# A nanobody against a head-tail adaptor protein

The surface covered by this nanobody is a patch of strands and adjoining loops on the head-tail adaptor protein of an Omnitrophica bacterium. It mixes small and aliphatic residues with the polar side chains of a glutamine and an arginine.

Target sequence: MAVQELLMDIGSLRHQVRLETPTTTADGEGGYTTTWALLGVVYAAIEPATQRSLERLVANAVSSDASHVVTVRYLDGVTTKTRVLFLGRVLNVVGIQNVEERNEILRLACTEQVS

Starting nanobody: QVQLQESGGGLVQPGGSLRLSCAASGDVRSLLLTGWYRQSPGKQRELVATIFNSGATDHVYSVKGRFTISRENAKNAWYLQMNSLKPEDTGVYYCHAFTERREESWGQGTQVTVSS

In silico complex, binder last:
């Protein structure tokens, strides 16, 4: 999908979400603790994943358990360890597309964490 | 620069209630996300509740149904109503804001003690 076509849909970025990244710190006892640091608060489009929508985001779209595709404006620091927090839901990033490699739009394949 | 000041902490018996208030001053034009964190002795600071400028809210599971976050945009203030308090809710509560410029601001903290 071209960046211009996605930018024509920028009005569809209607959901505010938190993006968080894990930080792992030694606890001084030989173990580690993981905390979640706020990476950003952005508007996002959140849509159900389909095999077609996943074909450029994950290595095997047919066998992927990704439940959603999240589209955001480019934000530095998003990785496959990033999680998206939305209305009490946790969506773990498992695939990332930097659309046309232009640092303008990111598409994120996500699995939903059931708690 | 945004400055935050908490109030409303104190000592309360289990089952009691407290209402925390946070007032923001300075460059308050673009507070996207506001909320409350807490830190118990010997533990890491944890999220308690947040509220977006849209009015959408989030709570951690352990406080859902007992704590309610609200926000008054005209006053640049937000509140945490804490009901049915338990000893494990004891800690320092910090108000928190995140701006459109991707800047975080924190209050100095207010002590909440729930003694059994």

Residues are numbered sequentially along each chain, without an antibody numbering scheme. All structures and outcomes were computed, and none was checked by experiment. Each round mutated the parent, the best nanobody so far, and was judged against it.

## Round 1: Asp58 to Asn

In CDR2, Asp58 formed a salt bridge with target Arg18 and a hydrogen bond to the backbone of target Gly88. Its replacement by Asn was predicted to be harmful. No reliable pose emerged, perhaps because a neutral amide is less attracted to the arginine.

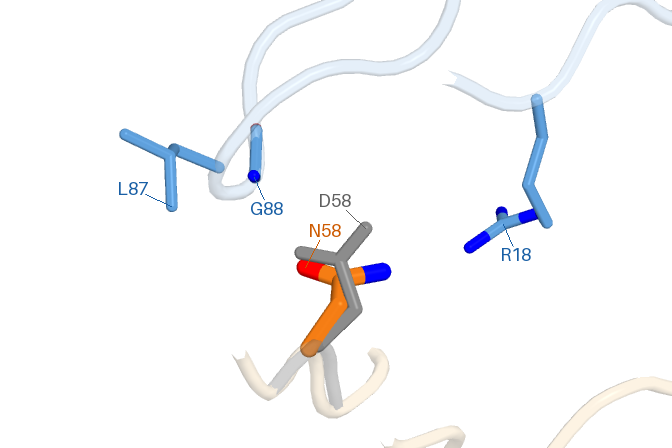
Asp58 to Asn overlaid on the parent's pose near target Arg18, Leu87 and Gly88, with the old side chain gray, the new one orange and target residues blue. Here and below, any dashes link polar atoms that lie close in one sampled model; the description keeps to bonds found in a majority of the models.

## Round 2: Leu32 to Phe

Leu32 of CDR1 rested against target Val41. With Phe there, predicted affinity was lower. The placement of the nanobody became uncertain, suggesting that a rigid ring fitted this spot less well than a branched chain.

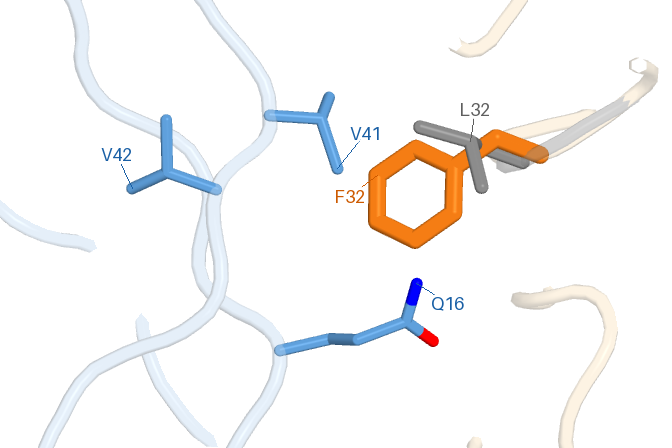
Leu32 to Phe on the parent's pose, with target Gln16, Val41 and Val42.

## Round 3: Leu31 to Ile

Leu31, also in CDR1, had no lasting contact with the target. Changing it to Ile raised predicted affinity sharply, and this variant became the parent.

Ile31 made no steady contact either, but the interface changed around it. Binder Leu33 reached target Leu38, while framework Tyr37 hydrogen-bonded to target Arg18 and framework Leu47 packed against that arginine. The Asp58 salt bridge disappeared. Isoleucine branches next to the backbone and may have favored a loop shape that seated the nanobody better.

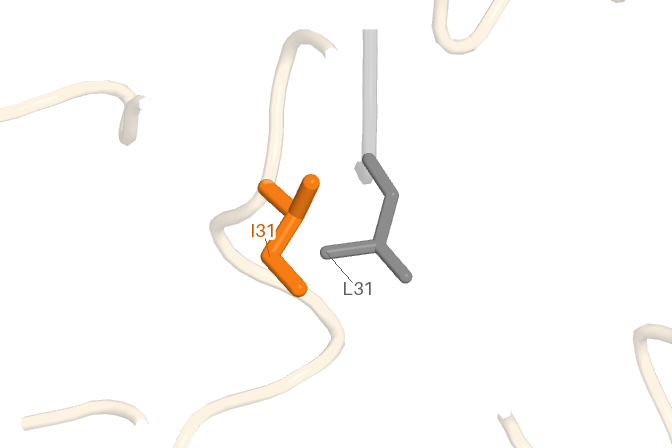
Leu31 to Ile, with no target residue near enough to show.

## Round 4: Glu104 to Asn

Glu104 in CDR3 only grazed target Leu38, yet predicted affinity fell steeply when it became Asn. No dependable pose was found. So faint a contact does not explain the loss, though the negative charge may have mattered.

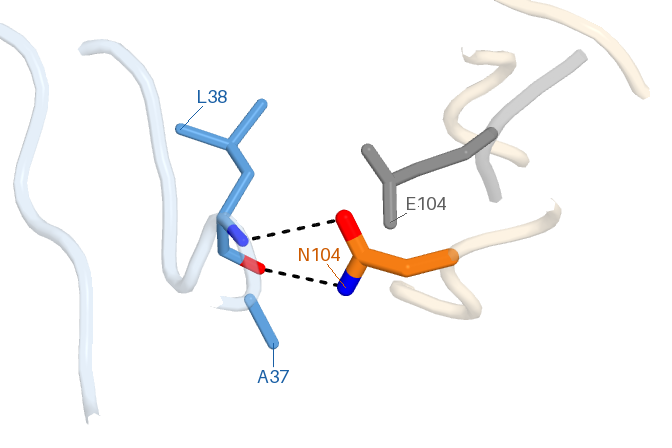
Glu104 to Asn beside target Ala37 and Leu38.

## Round 5: Phe98 to Met

The CDR3 residue Phe98 lay across target Leu38, Gly40 and Val41. Methionine in its place was predicted to be very harmful and left the binding mode unresolved. A glycine leaves the strand's backbone exposed, and a flat ring probably covers it better than a flexible chain.

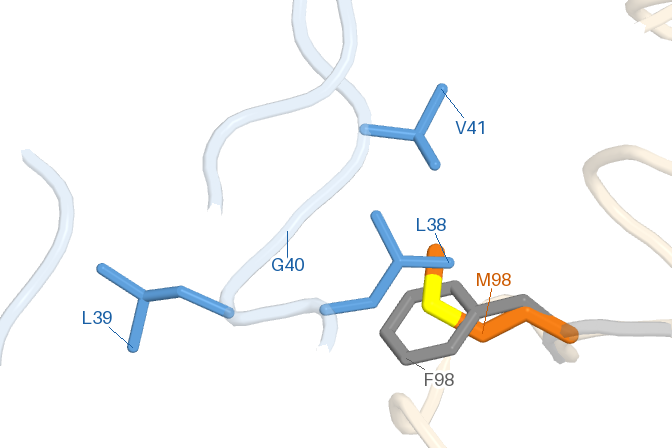
Phe98 to Met on the parent's pose, over target Leu38 through Val41.

## Round 6: Leu33 to Ala and Glu104 to Asp

Leu33 of CDR1 packed against target Arg18, Leu38 and Val41, while Glu104 brushed Leu38. The double mutant had far lower predicted affinity and no convincing pose. Alanine could hardly span the same residues, but the effects of the two mutations could not be separated.

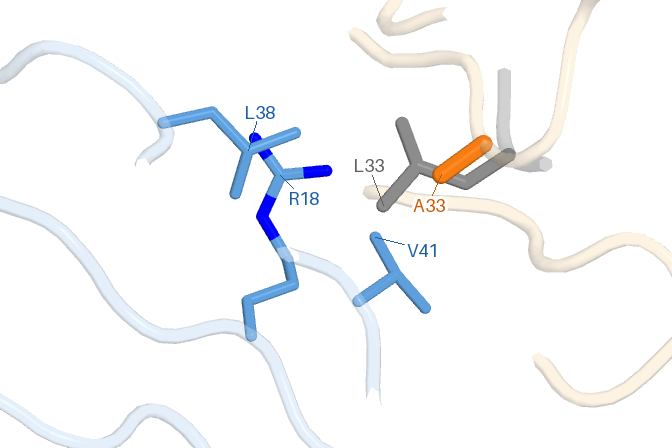
Leu33 to Ala, with target Arg18, Leu38 and Val41.

## Round 7: Asn53 to Asp and Glu104 to Asp

Asn53 in CDR2 hydrogen-bonded to target Gln16, and Glu104 lay at the fringe of target Leu38. Turning both into Asp lowered predicted affinity greatly. Asp53 now only skimmed Gln16, and Asp104 remained marginal. Binder Ser54 lost its backbone hydrogen bond to Gln16, and binder Leu32 left target Val41, suggesting that this side of the interface had loosened.

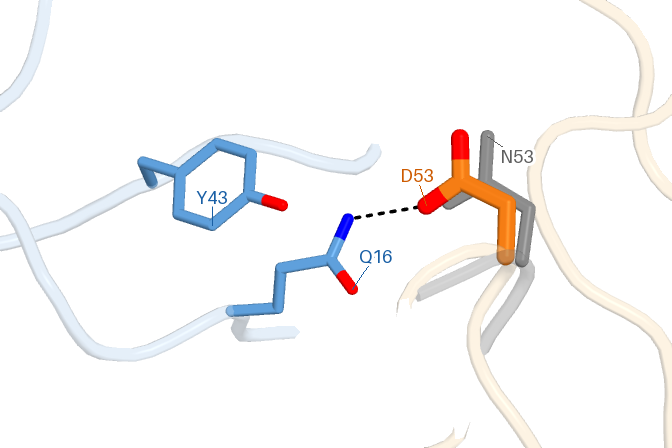
Asn53 to Asp near target Gln16 and Tyr43.

## Round 8: Asn53 to Asp

Here Asn53, the partner of target Gln16, was mutated alone. Predicted affinity fell, though less than with the pair. Asp53 kept a hydrogen bond to Gln16, but the backbone bond from binder Ser54 was again missing. A carboxylate cannot donate hydrogen bonds as an amide does, which may have disturbed the local network. The comparison also suggested that Asp104 had added to the previous loss.

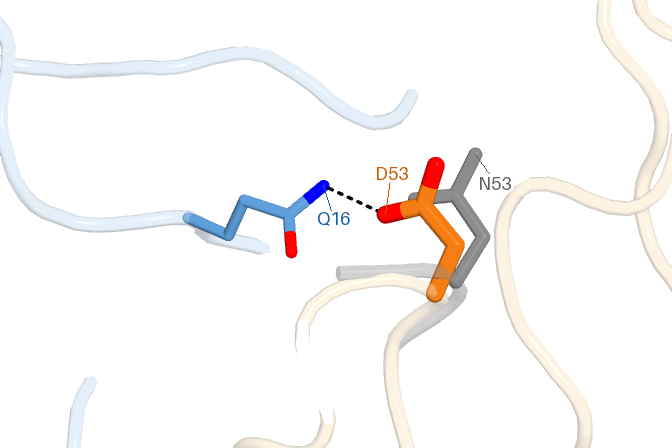
Asn53 to Asp beside target Gln16.

## Round 9: Thr50 to Gly

Thr50 of CDR2 both hydrogen-bonded to target Arg18 and packed against it. Removing its side chain was predicted to be highly harmful. Gly50 scarcely reached the arginine, and binder Asp58 lost its packing and backbone hydrogen bond with target Leu87. The threonine's hydroxyl and methyl groups probably helped anchor this region.

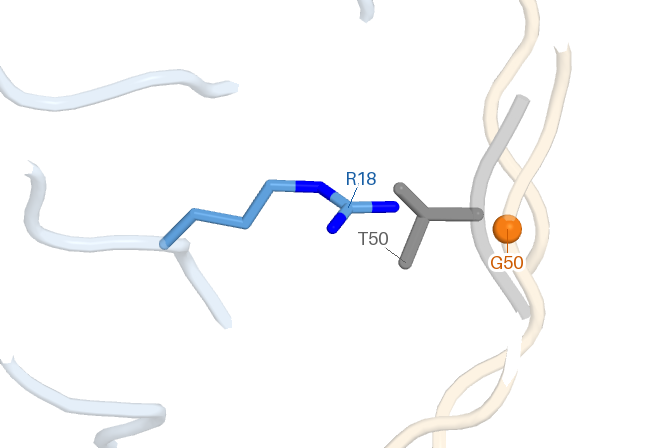
Thr50 to Gly next to target Arg18.

## Round 10: Ser54 to Tyr

Ser54 in CDR2 held target Gln16 through backbone and side-chain hydrogen bonds. Predicted affinity was much lower with Tyr, and the complex could not be placed with confidence. Tyrosine retains a hydroxyl, but probably carries it too far out to serve the same glutamine.

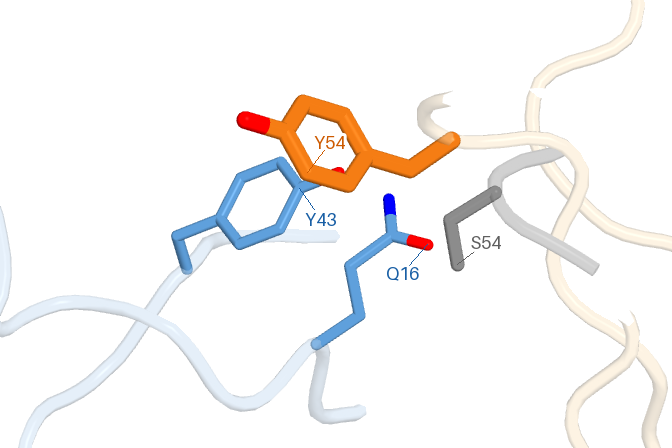
Ser54 to Tyr on the parent's pose, with target Gln16 and Tyr43.

## Round 11: Arg102 to Asn

From CDR3, Arg102 made a hydrogen bond to the backbone of target Leu39. Substituting Asn brought a large fall in predicted affinity. The model settled on no clear pose, possibly because Asn lacked the arginine's reach or charge.

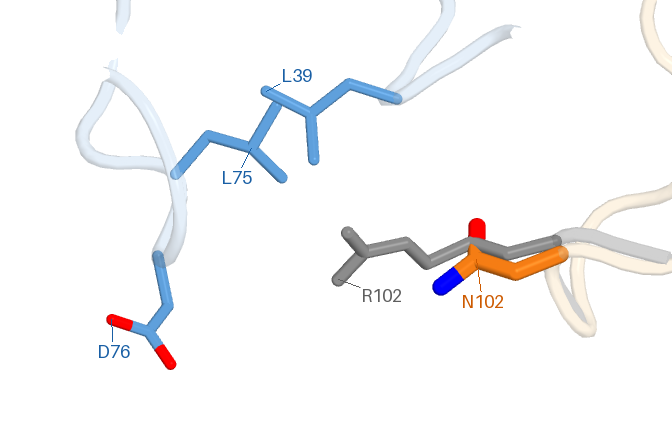
Arg102 to Asn on the parent's pose, near target Leu39, Leu75 and Asp76.

## Round 12: Phe98 to Leu

Phe98, covering target Leu38, Gly40 and Val41, was next changed to Leu. This was predicted to be very harmful, and no trustworthy pose remained. As with Met, hydrophobicity without the flat ring seemed insufficient.

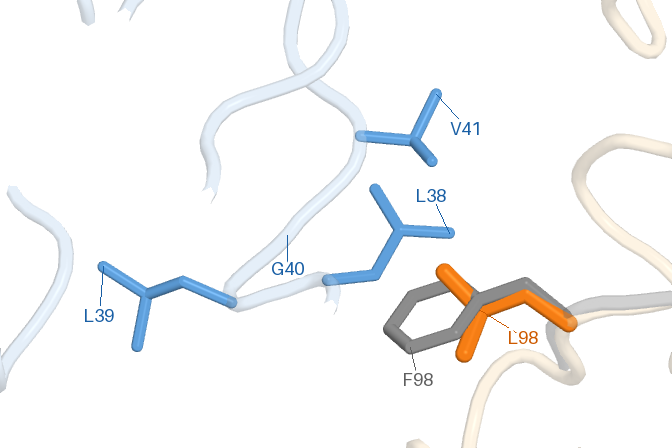
Phe98 to Leu on the parent's pose, over target Leu38 through Val41.

## Round 13: Asn53 to Ser and Phe98 to His

These mutations altered the Asn53 hydrogen bond to target Gln16 and the Phe98 ring over target Leu38, Gly40 and Val41. Together they sent predicted affinity far down.

Ser53 still bonded to Gln16, while His98 kept Leu38 and Val41 but missed Gly40. Binder Arg102 gained packing with target Leu75. However, binder Leu33 left target Leu38, Thr50 stopped packing against target Arg18, and Asp58 lost its bond to the target's Leu87 backbone. The smaller, more polar ring may have been responsible, although neither mutation was tested alone.

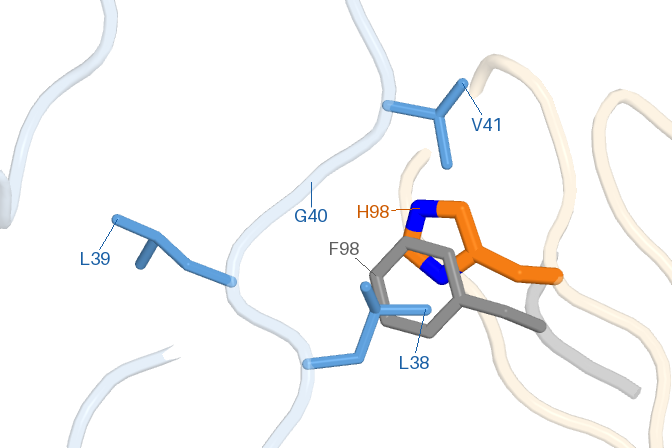
Phe98 to His over target Leu38 through Val41.

## Round 14: His96 to Ser

His96 of CDR3 made only glancing contact with target Arg18 and Leu38. With Ser, predicted affinity dropped heavily and the pose became unreliable. The contacts explain little, but the histidine may have supported neighboring side chains.

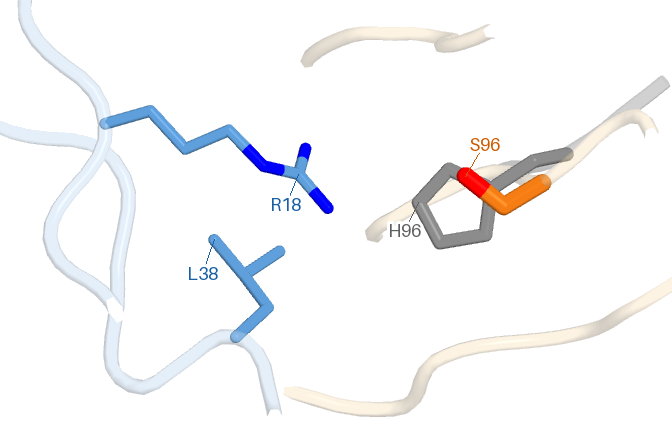
His96 to Ser near target Arg18 and Leu38.

## Round 15: Leu33 to Val and Phe52 to Leu

Leu33 touched target Arg18, Leu38 and Val41, and Phe52 of CDR2 covered target Gln16, Val17, Arg18 and Val41. Shrinking both was predicted to be severely harmful, leaving no well-defined complex. The pair probably underfilled the space around Arg18 and Val41, though each mutation's share was unknown.

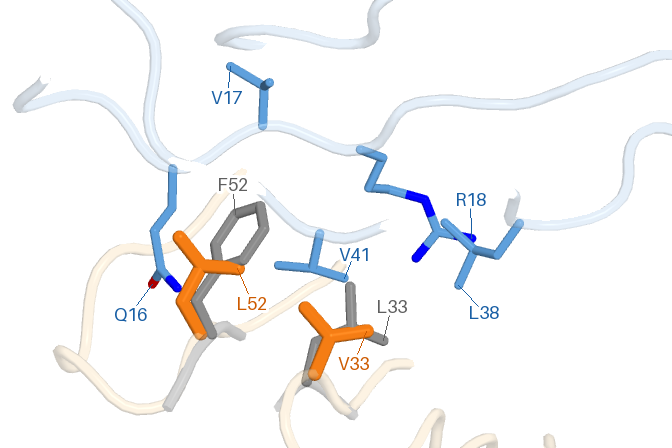
Leu33 to Val and Phe52 to Leu on the parent's pose, with target Gln16, Val17, Arg18, Leu38 and Val41.

## Round 16: Phe52 to Gly

This mutation removed the ring spanning target Gln16, Val17, Arg18 and Val41. Predicted affinity was far lower, with no credible pose. The ring's broad coverage was probably central to the interface.

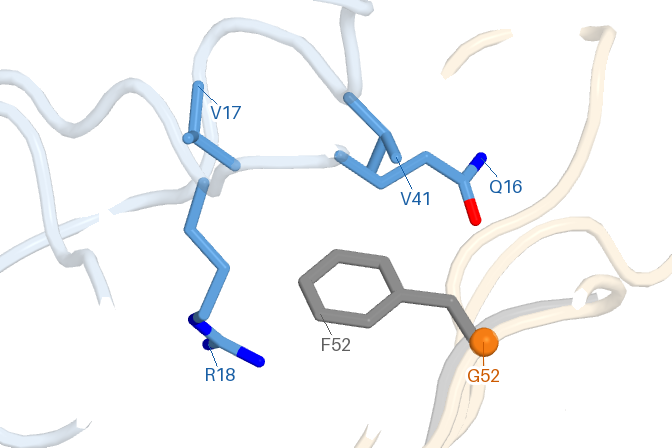
Phe52 to Gly on the parent's pose, with target Gln16, Val17, Arg18 and Val41.

## Round 17: Leu32 to Gly

Leu32, which leaned on target Val41, was reduced to Gly. Predicted affinity fell a long way, and the nanobody's position was uncertain. Together with the earlier Phe variant, this suggested a preference for a medium-sized aliphatic side chain.

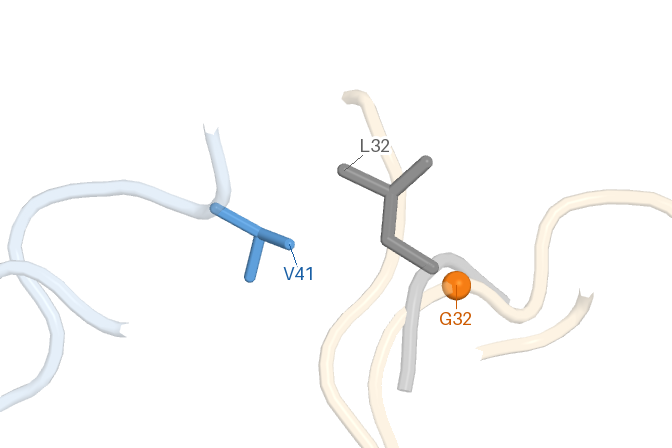
Leu32 to Gly on the parent's pose, beside target Val41.

## Round 18: Thr99 to Asp and Glu104 to Asp

In CDR3, Thr99 had no persistent target contact and Glu104 just reached target Leu38. The two aspartates together were predicted to be helpful, and both passed into the new parent. Asp99 still made no steady contact and Asp104 still grazed Leu38, so contacts did not explain the gain. An effect on loop shape or charge was possible, but neither mutation could be credited alone.

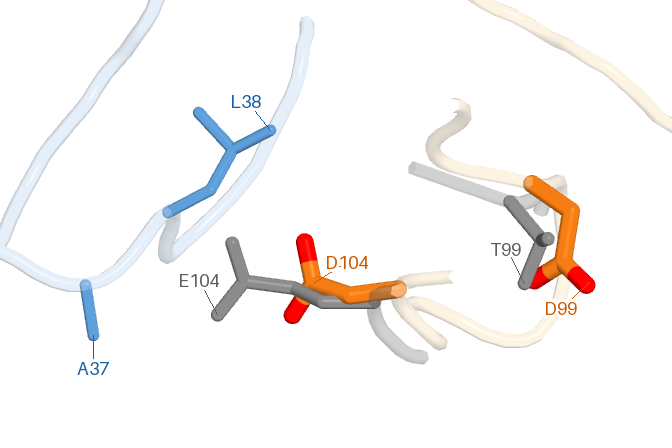
Thr99 to Asp and Glu104 to Asp, with target Ala37 and Leu38.

## Round 19: Thr34 to Ile

The binder's Thr34, in CDR1, had no steady contact with the target. Predicted affinity rose with Ile, and the mutation was kept. Ile34 made no lasting contact either. It may have improved packing within the nanobody, steadying the adjacent Leu32 and Leu33.

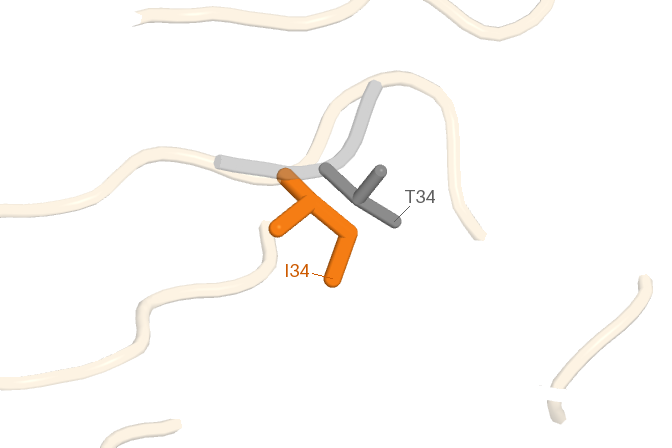
Thr34 to Ile, with no target residue close enough to show.

## The resulting nanobody

The best design carried Ile31, Ile34, Asp99 and Asp104. Its predicted affinity was far higher than at the start, and its interface was modelled with confidence.

Final sequence: QVQLQESGGGLVQPGGSLRLSCAASGDVRSILLIGWYRQSPGKQRELVATIFNSGATDHVYSVKGRFTISRENAKNAWYLQMNSLKPEDTGVYYCHAFDERREDSWGQGTQVTVSS

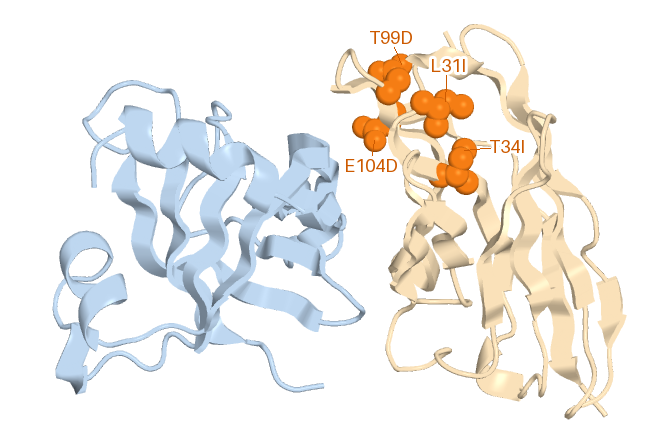
The final complex, with the target pale blue, the nanobody pale orange and the mutated side chains as orange spheres.

## What the target wants from a binder

The predictions favored a nonpolar core around target Val41: phenyl rings at binder position 52, over the Gln16 to Arg18 strand, and at 98, over Leu38 and Gly40, with leucines at 32 and 33.

Around this core they favored polar groups of suitable reach. Binder Asn53 and Ser54 met target Gln16, while Tyr37 and Thr50 hydrogen-bonded to target Arg18, with Leu47 packed alongside. Binder Asp58 engaged the backbone of target Leu87 and Gly88, and the long Arg102 reached target Leu75. His96 and an acidic residue at 104 were also preferred despite their faint contacts.

The predictions argued against shrinking the core residues, replacing Phe98 with a nonaromatic chain, placing large rings at 32 or 54, or putting Asp at 53. They favored keeping the main contact residues intact and adjusting their neighbors, above all with Ile at 31.